Shaping a minibinder against 2-dehydro-3-deoxy-phosphogluconate aldolase

The target, 2-dehydro-3-deoxy-phosphogluconate aldolase: MTIAQTQNTAEQLLRDAGILPVVTVDTLDQARRVADALLEGGLPAIELTLRTPVAIEALAMLKRELPNIVIGAGTVLSERQLRQSVDAGADFLVTPGTPAPLARLLADAPIPAVPGAATPTELLTLMGLGFRVCKLFPATAVGGLQMLKGLAGPLSELKLCPTGGISEANAAEFLSQPNVLCIGGSWMVPKDWLAQGQWDKVKASSAKAASIVRQVRAG

The starting binder, 68 residues long: RPRWLRRFLEIALQVVDWAIDRGDARAVESYYERYRRRFARFGSFDRGERRLLRELARRYRRFARRNR

The predicted pose of the binder on its target:
Amino acid sequence: MTIAQTQNTAEQLLRDAGILPVVTVDTLDQARRVADALLEGGLPAIELTLRTPVAIEALAMLKRELPNIVIGAGTVLSERQLRQSVDAGADFLVTPGTPAPLARLLADAPIPAVPGAATPTELLTLMGLGFRVCKLFPATAVGGLQMLKGLAGPLSELKLCPTGGISEANAAEFLSQPNVLCIGGSWMVPKDWLAQGQWDKVKASSAKAASIVRQVRAG
Amino acid sequence: RPRWLRRFLEIALQVVDWAIDRGDARAVESYYERYRRRFARFGSFDRGERRLLRELARRYRRFARRNR
């Protein structure tokens, strides 16, 4: 298996997703309910962060119970977490930043990876290992649209998933950039909605996000 | 039908091969069982998808015979 093949798969998954909710859950029930709401709203791909004790178990449960869901494991920081994510059935791996040892592990992983980076030098390092689909994180803090526009010429083969500081208000603008495959965000899954069980709000916000993807892709 | 089904099958082949290459019999059994159960829940497959399903099963059976 080659990194070219897994990066091709990553490109197709993220392009089809358009918007990738970044979700942190504290319980298995939250995981199931938020996933149901996102699917019903039209967002069948999620990045589930590994930042809580239930995350790996939640990922496995969702893949078992919802066969059509696409789940990436987010906040993969170590070889152990990479292996746990593969064991749980993750469809892809996401990092917030990618030092060289982790980048090499991701390059050899059996599932697609979307390594995170914030600078041209970090992105070039990843491209040197064969990555063509990367997460720009934290997107607005490192220059947002201006950074994306600046990268498009010099790094013309690179496709990006900007994440961090993106909201419903600016989502279309980010998604319309020629080097953007999809955008990541949490505006449809705020922690207080999950804590308070406001699943109808998650569903409605997800439907608006899905509509934004359709509008940008049509125009 | 689901536009990701071919991608799921490609990922499954890669994950099972990765476990086979490492000689991790528990992982091969676990991954194959999980993927087999998941794919059984889809209603139909096109010709390419059926080929990938057959290839997945073939790789598992070959490994299982060698490690019986």

At the outset, the binder's opening loop and first helix ran from target Asp16, Leu13 and Thr9, across a largely nonpolar patch at Val70 and Pro110 to Pro112, to Val86 and Arg83. Its second helix and the following loop faced target Asp87, Asp91 and the stretch from Lys63 to Asn68. All structures and outcomes here were computed, with predicted complexes judged at their interface, and none was measured. Mutations refer to the binder, and each mutant was compared with its parent, the best design up to that point.

1. E33R reversed a charge on the second helix, where Glu33 had no lasting contact with the target. The mutant was predicted to bind about as well as the parent, which was retained. Arg33 found no partner either, so charge probably mattered little here.

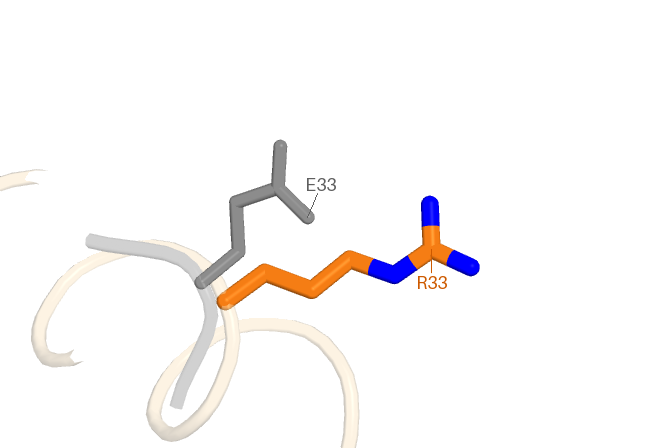
E33R, with no target residue near enough to draw; close-ups show old side chains in gray, new ones in orange and target residues in blue. Only one of the repeated predictions is pictured each time, with dashes for its possible hydrogen bonds; the text goes by what most predictions agree on, which may be fewer bonds.

2. I11F+R41Q changed Ile11, which lay against target Thr9, Asp91, Ile111 and Pro112, and Arg41, which hydrogen-bonded to the backbone of target Arg64 and Glu65 and touched Pro67. The predicted binding outlook was strongly negative. No reliable bound arrangement emerged. The ring may have been too bulky, or glutamine too short, but the two could not be separated.

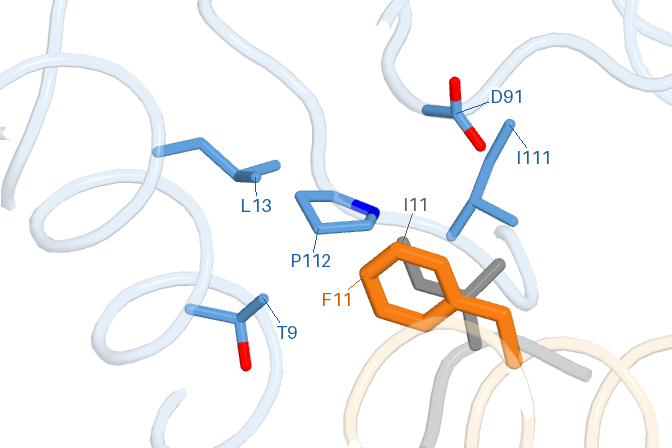
I11F with target Thr9, Leu13, Asp91, Ile111 and Pro112.

3. F8L+R34M replaced Phe8, which rested on target Asn68, Val70 and Asp91, and Arg34, which hydrogen-bonded to the backbone of target Asp87. With this pair, predicted affinity rose, and the mutant became the parent. Leu8 only grazed target Val70 and Asp91, while Met34 settled against Gly89. Binder Tyr31 gained a hydrogen bond to target Arg83 and contact with Val86, so the benefit may have come indirectly, through better seating of the second helix.

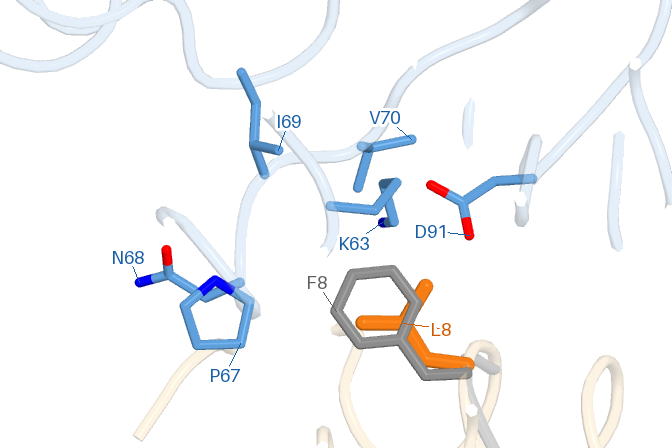
F8L with target Lys63, Pro67 to Val70, and Asp91.

4. I11L+W18F altered Ile11, in its niche by target Ile111, and Trp18, which spanned target Arg83, Val86 and Pro110. The result was a much looser predicted binder. Leu11 lost target Ile111, and Phe18 kept only Pro110. Binder Asp24 and Tyr31 also lost their bonds to target Arg83, and binder Val15 left target Val86. Altered shape at either position could have unsettled this cluster.

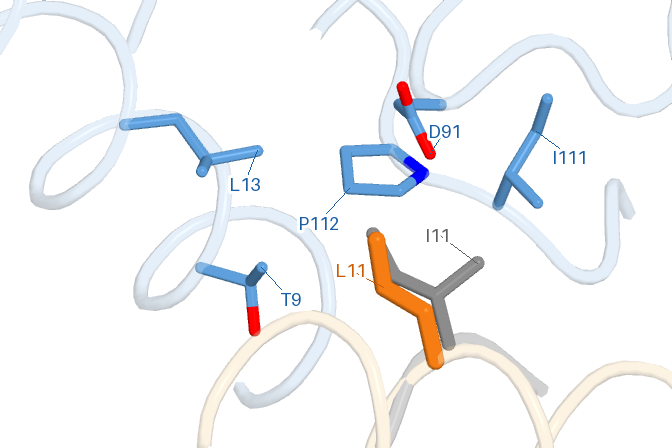
I11L with target Thr9, Leu13, Asp91, Ile111 and Pro112.

5. R7T+D24Y exchanged Arg7, which lay on target Thr9 and Gln12, and Asp24, which formed a salt bridge with target Arg83. The modelled hold on the target stayed about the same, and the parent stood. Thr7 hydrogen-bonded to target Gln12 and touched Leu13, whereas Tyr24 only brushed Arg83. Binder Trp18 traded contact with target Val86 for a hydrogen bond to the Asp108 backbone. Gains and losses may have cancelled.

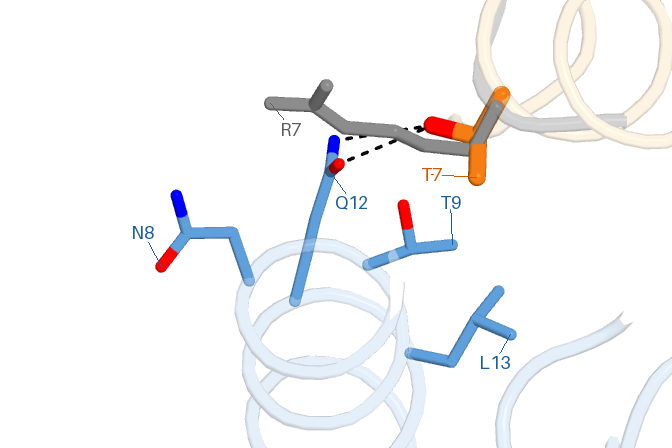
R7T with target Asn8, Thr9, Gln12 and Leu13.

6. Q14E+R22A changed Gln14, which touched target Met1, and Arg22, which sat near the like charge of target Arg83. The mutant was expected to bind far less avidly than the parent. The binder shifted, with Glu14 forming a salt bridge to target Arg51 and Ala22 making no lasting contact. The new negative charge may have drawn the binder out of place, outweighing any relief from repulsion.

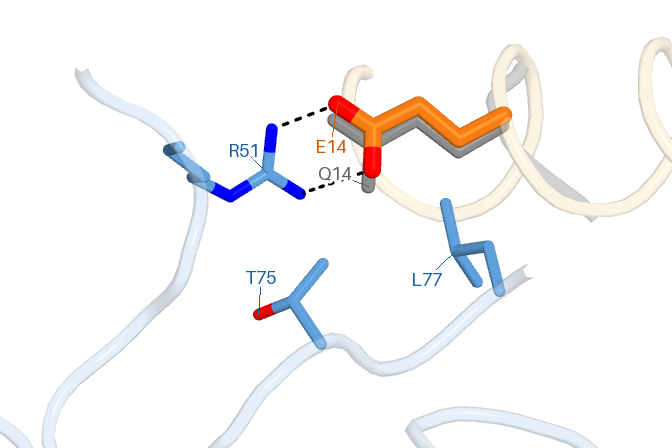
Q14E with target Arg51, Thr75 and Leu77, the old binder superimposed on the new pose.

7. R7E+L8F reversed the charge of Arg7, beside target Thr9 and Gln12, and restored the ring at Leu8, which skimmed target Val70 and Asp91. The computed binding outlook was negative. Glu7 added contact with target Leu13 and Phe8 regained Asn68, but binder Arg3 no longer rested on target Asp16. Broader contact did not help; the ring may have fitted poorly, or glutamate may have been unwelcome near that aspartate.

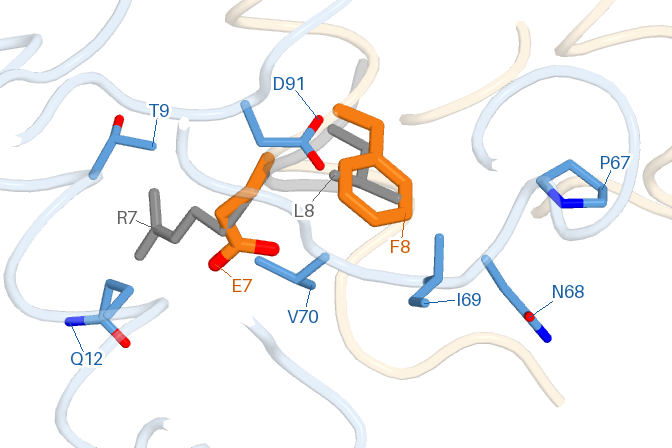
R7E+L8F with target Thr9, Gln12, Pro67 to Val70, and Asp91.

8. D24E+M34R lengthened Asp24, the partner of target Arg83, and returned arginine in place of Met34, which lay on target Gly89. Predicted affinity fell. Glu24 kept the salt bridge, and Arg34 added hydrogen bonds to the backbone of target Val86 and Asp87, yet binder Val15 lost target Val86. The new polar bonds may have come at the expense of nonpolar packing.

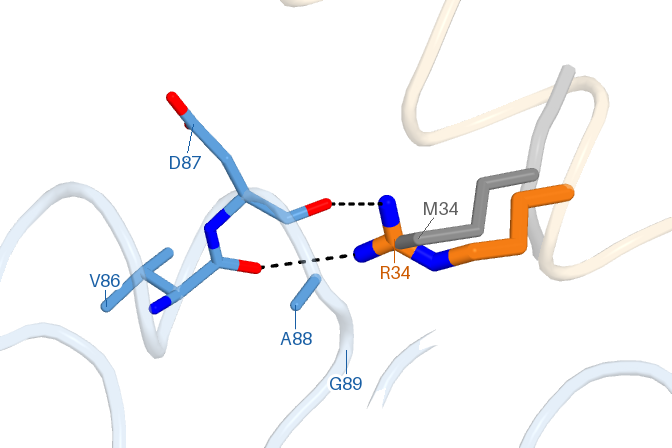
M34R with target Val86, Asp87, Ala88 and Gly89.

9. R3W+F42Y replaced Arg3, held to target Asp16 by a salt bridge and a backbone hydrogen bond, and Phe42, which covered target Pro67 and Asn68. This made a much looser binder in the prediction. Trp3 lay on target Leu13 and Asp16, while binder Trp4 left both for Asn68. Tyr42 hydrogen-bonded to the target Pro67 backbone but lost Asn68. The missing charge pair and rearranged opening loop were plausible costs, as was the new hydroxyl.

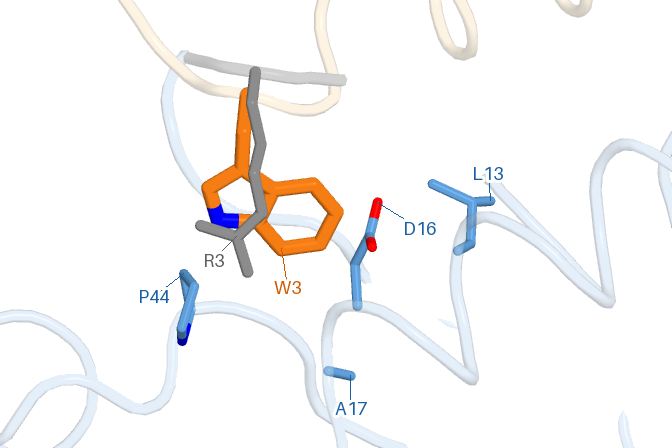
R3W with target Leu13, Asp16, Ala17 and Pro44.

10. E10R+R38K changed two residues with only glancing contacts in this parent, Glu10 at target Thr9 and Arg38 at target Lys63 and Pro67. The binder's hold was predicted to loosen. Arg10 had no regular partner, and Lys38 formed a salt bridge with target Asp91 while lying near positively charged Lys63. These contacts did not clearly explain the decline.

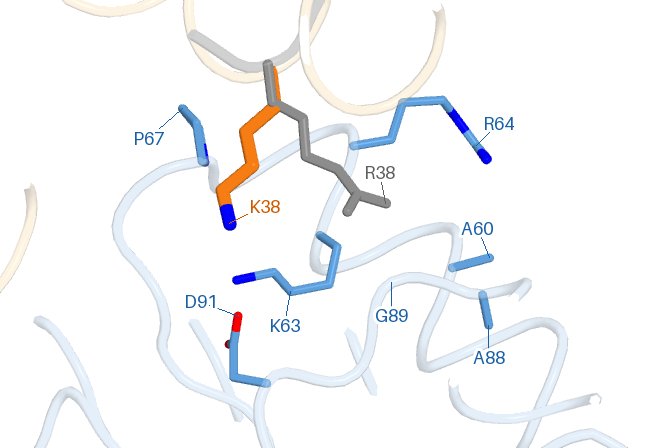
R38K with surrounding target residues, including Lys63, Pro67 and Asp91.

11. W18V+Y31L removed two rings: Trp18, over target Arg83, Val86 and Pro110, and Tyr31, which hydrogen-bonded to target Arg83 and Asp87 and touched Val86. The mutant was predicted to bind far less avidly, and it could not be placed dependably on the target. Smaller aliphatic side chains presumably could supply neither the broad surface nor the hydrogen bonds.

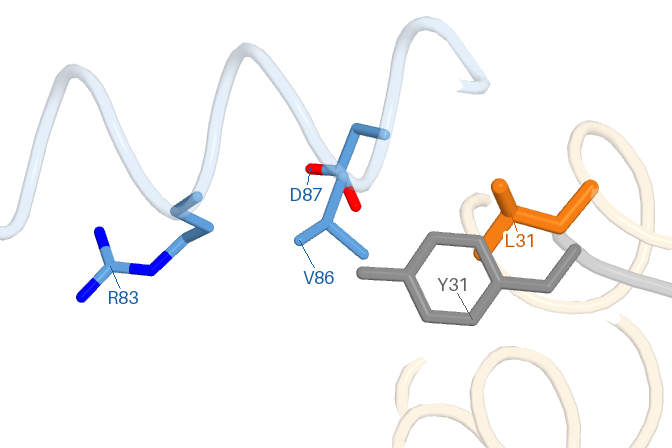
Y31L with target Arg83, Val86 and Asp87.

12. Y31F removed only the hydroxyl through which Tyr31 could bond to target Arg83 and Asp87. The predicted outlook for binding was negative. Phe31 still lay against target Val86 and Asp87, but both hydrogen bonds vanished, and binder Val15 and Trp18 lost target Val86. This single change suggested that the hydroxyl also helped seat the neighboring side chains.

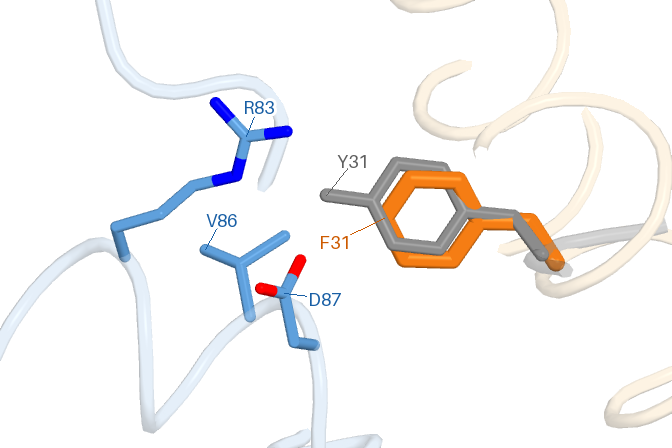
Y31F with target Arg83, Val86 and Asp87.

13. M34R+F42Y revisited Met34, on target Gly89, and Phe42, on target Pro67 and Asn68. Computed affinity fell sharply. Arg34 and Tyr42 hydrogen-bonded to the target backbone at Asp87 and Pro67, respectively. However, binder Val15 and Tyr31 lost target Val86, and Tyr31 lost its bond to target Arg83. The resemblance to mutant 8 cast suspicion on Arg34, though Tyr42 had also appeared in a setback.

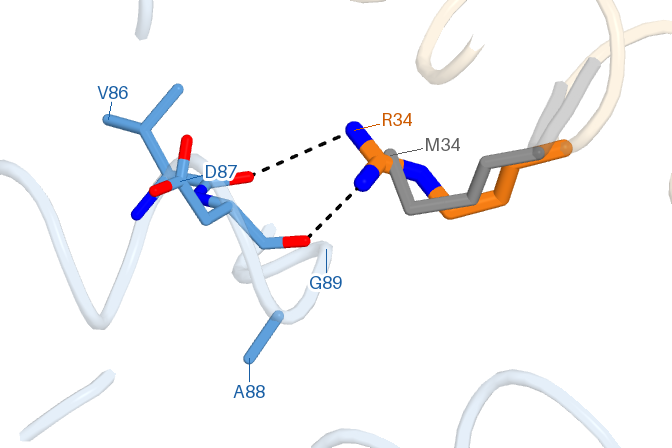
M34R with target Val86, Asp87, Ala88 and Gly89.

14. I11V+R41E shortened Ile11, set among target Thr9, Asp91, Ile111 and Pro112, and reversed the charge of Arg41, bonded to the backbone of target Arg64 and Glu65. The product was a looser predicted binder. Val11 reached only target Ile111 and Pro112, and Glu41 kept only Pro67. Valine probably underfilled the niche, and a carboxylate cannot donate hydrogen bonds to backbone carbonyls.

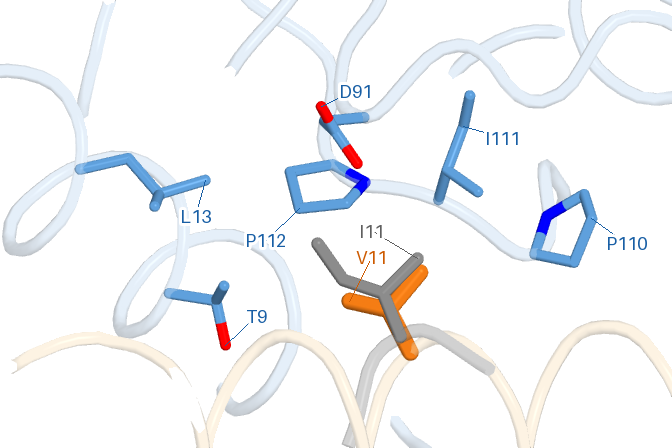
I11V with target Thr9, Leu13, Asp91 and Pro110 to Pro112.

15. Q14S shortened Gln14, whose only partner was target Met1. The modelled hold tightened, and this mutant became the parent. Ser14 kept that contact and hydrogen-bonded to the backbone of target Met1 and Pro110. A hydroxyl held close to the helix apparently suited this spot better than a long, flexible amide.

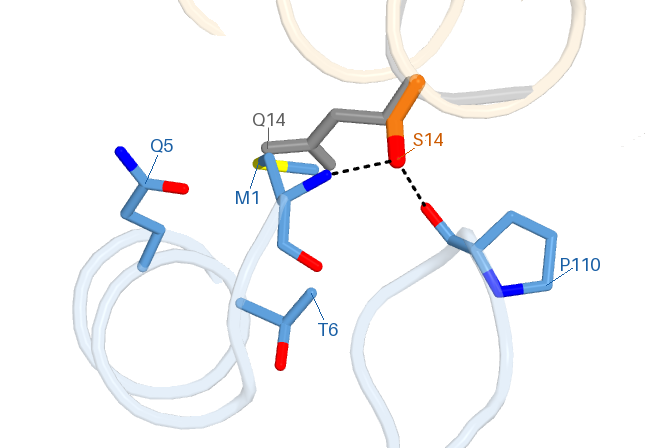
Q14S with target Met1, Gln5, Thr6 and Pro110.

16. E10D+R38N shortened Glu10, which grazed target Met1 and Thr9, and Arg38. In this parent, Arg38 formed a salt bridge with target Asp91 and hydrogen-bonded to the backbone of Pro67 and Ile69, despite nearby Lys63. The mutant was expected to bind far less avidly, with no trustworthy binding position. Asparagine probably lacked the reach and charge for that network, though Asp10 could also have weakened its helix.

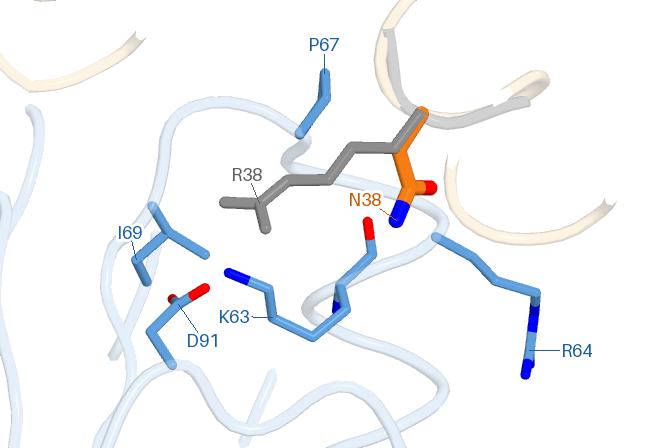
R38N with target Lys63, Arg64, Pro67, Ile69 and Asp91, the mutant superimposed on the parent's pose.

17. W4T+R7H replaced Trp4, which touched target Leu13, Asp16, Pro44 and Val70, and Arg7, which lay on target Thr9 and hydrogen-bonded to Gln12. The predicted binding outlook was positive, and the mutant became the parent. Thr4 kept target Leu13 and Asp16, and His7 kept Thr9 and Gln12 without the hydrogen bond. Binder Leu8 now sat firmly against target Val70, so shedding bulk may have allowed a closer fit.

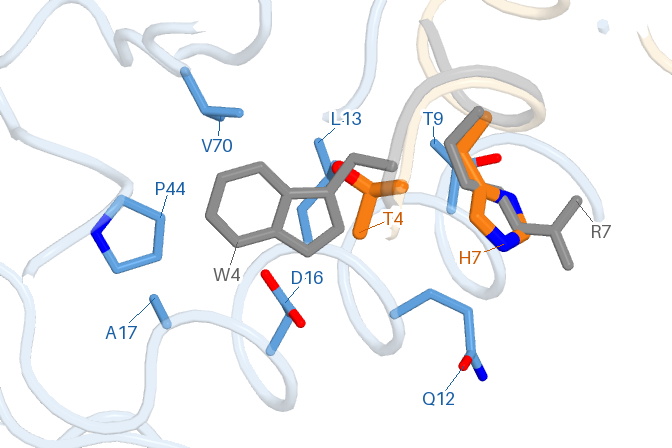
W4T+R7H with target Thr9, Gln12, Leu13, Asp16, Ala17, Pro44 and Val70.

18. H7M+Y35P changed His7, on target Thr9 and Gln12, and Tyr35, which had no lasting target contact. Predicted affinity dropped steeply. Met7 added target Leu13 and Pro35 found no partner, while binder Pro2, Arg3 and Thr4 each lost a contact and the second helix bonded differently around target Val86 and Asp87. Proline lacks the backbone hydrogen a helix needs, so distortion was a likely cause, though it was not tested alone.

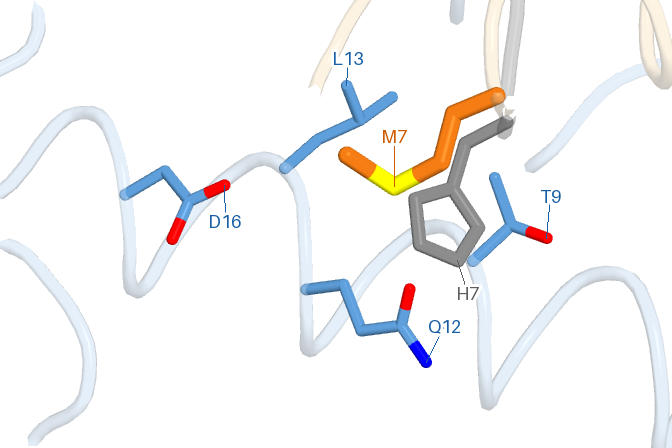
H7M with target Thr9, Gln12, Leu13 and Asp16.

The best design overall was mutant 17, carrying W4T+R7H+F8L+Q14S+R34M. It was predicted to bind far better than the starting binder, with a confidently modelled interface.

Its sequence: RPRTLRHLLEIALSVVDWAIDRGDARAVESYYEMYRRRFARFGSFDRGERRLLRELARRYRRFARRNR

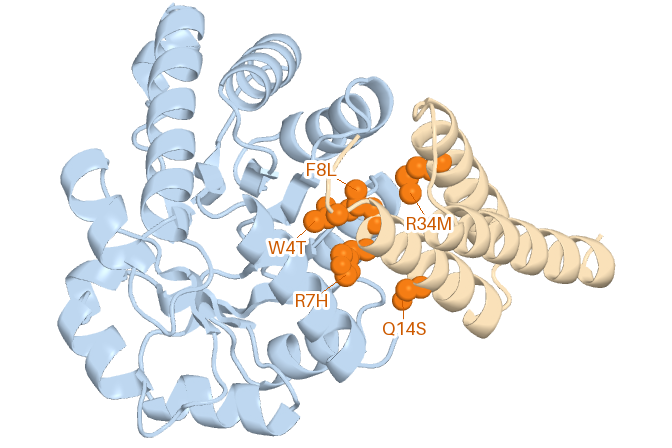
The final complex, with the target in pale blue, the binder in pale orange and side chains that differ from the start as orange spheres.

The predictions favored a closely fitted core: binder Ile11 against target Ile111 and Pro112, with Val15 and the broad ring of Trp18 over target Val86 and Pro110. The clearest polar preferences, each tested alone, were binder Ser14 for the target backbone at Met1 and Pro110, and the hydroxyl of binder Tyr31 for target Arg83 and Asp87.

Paired mutations gave less certain support to long, positive arginines at binder positions 3, 38 and 41, facing target Asp16, Asp91 and the Arg64 to Glu65 backbone, respectively. They also favored smaller residues at 4, 7 and 8, uncharged methionine at 34 and phenylalanine at 42. Position 33 tolerated either charge, and the salt bridge at 24 could be given up in one pairing.

The predictions argued against designs that reshaped position 11, shrank the rings at 18 and 31, put an acid at 14 or placed proline within the second helix. New hydrogen bonds and salt bridges were poor guides when the packing around target Val86, or the binder's overall placement, was lost.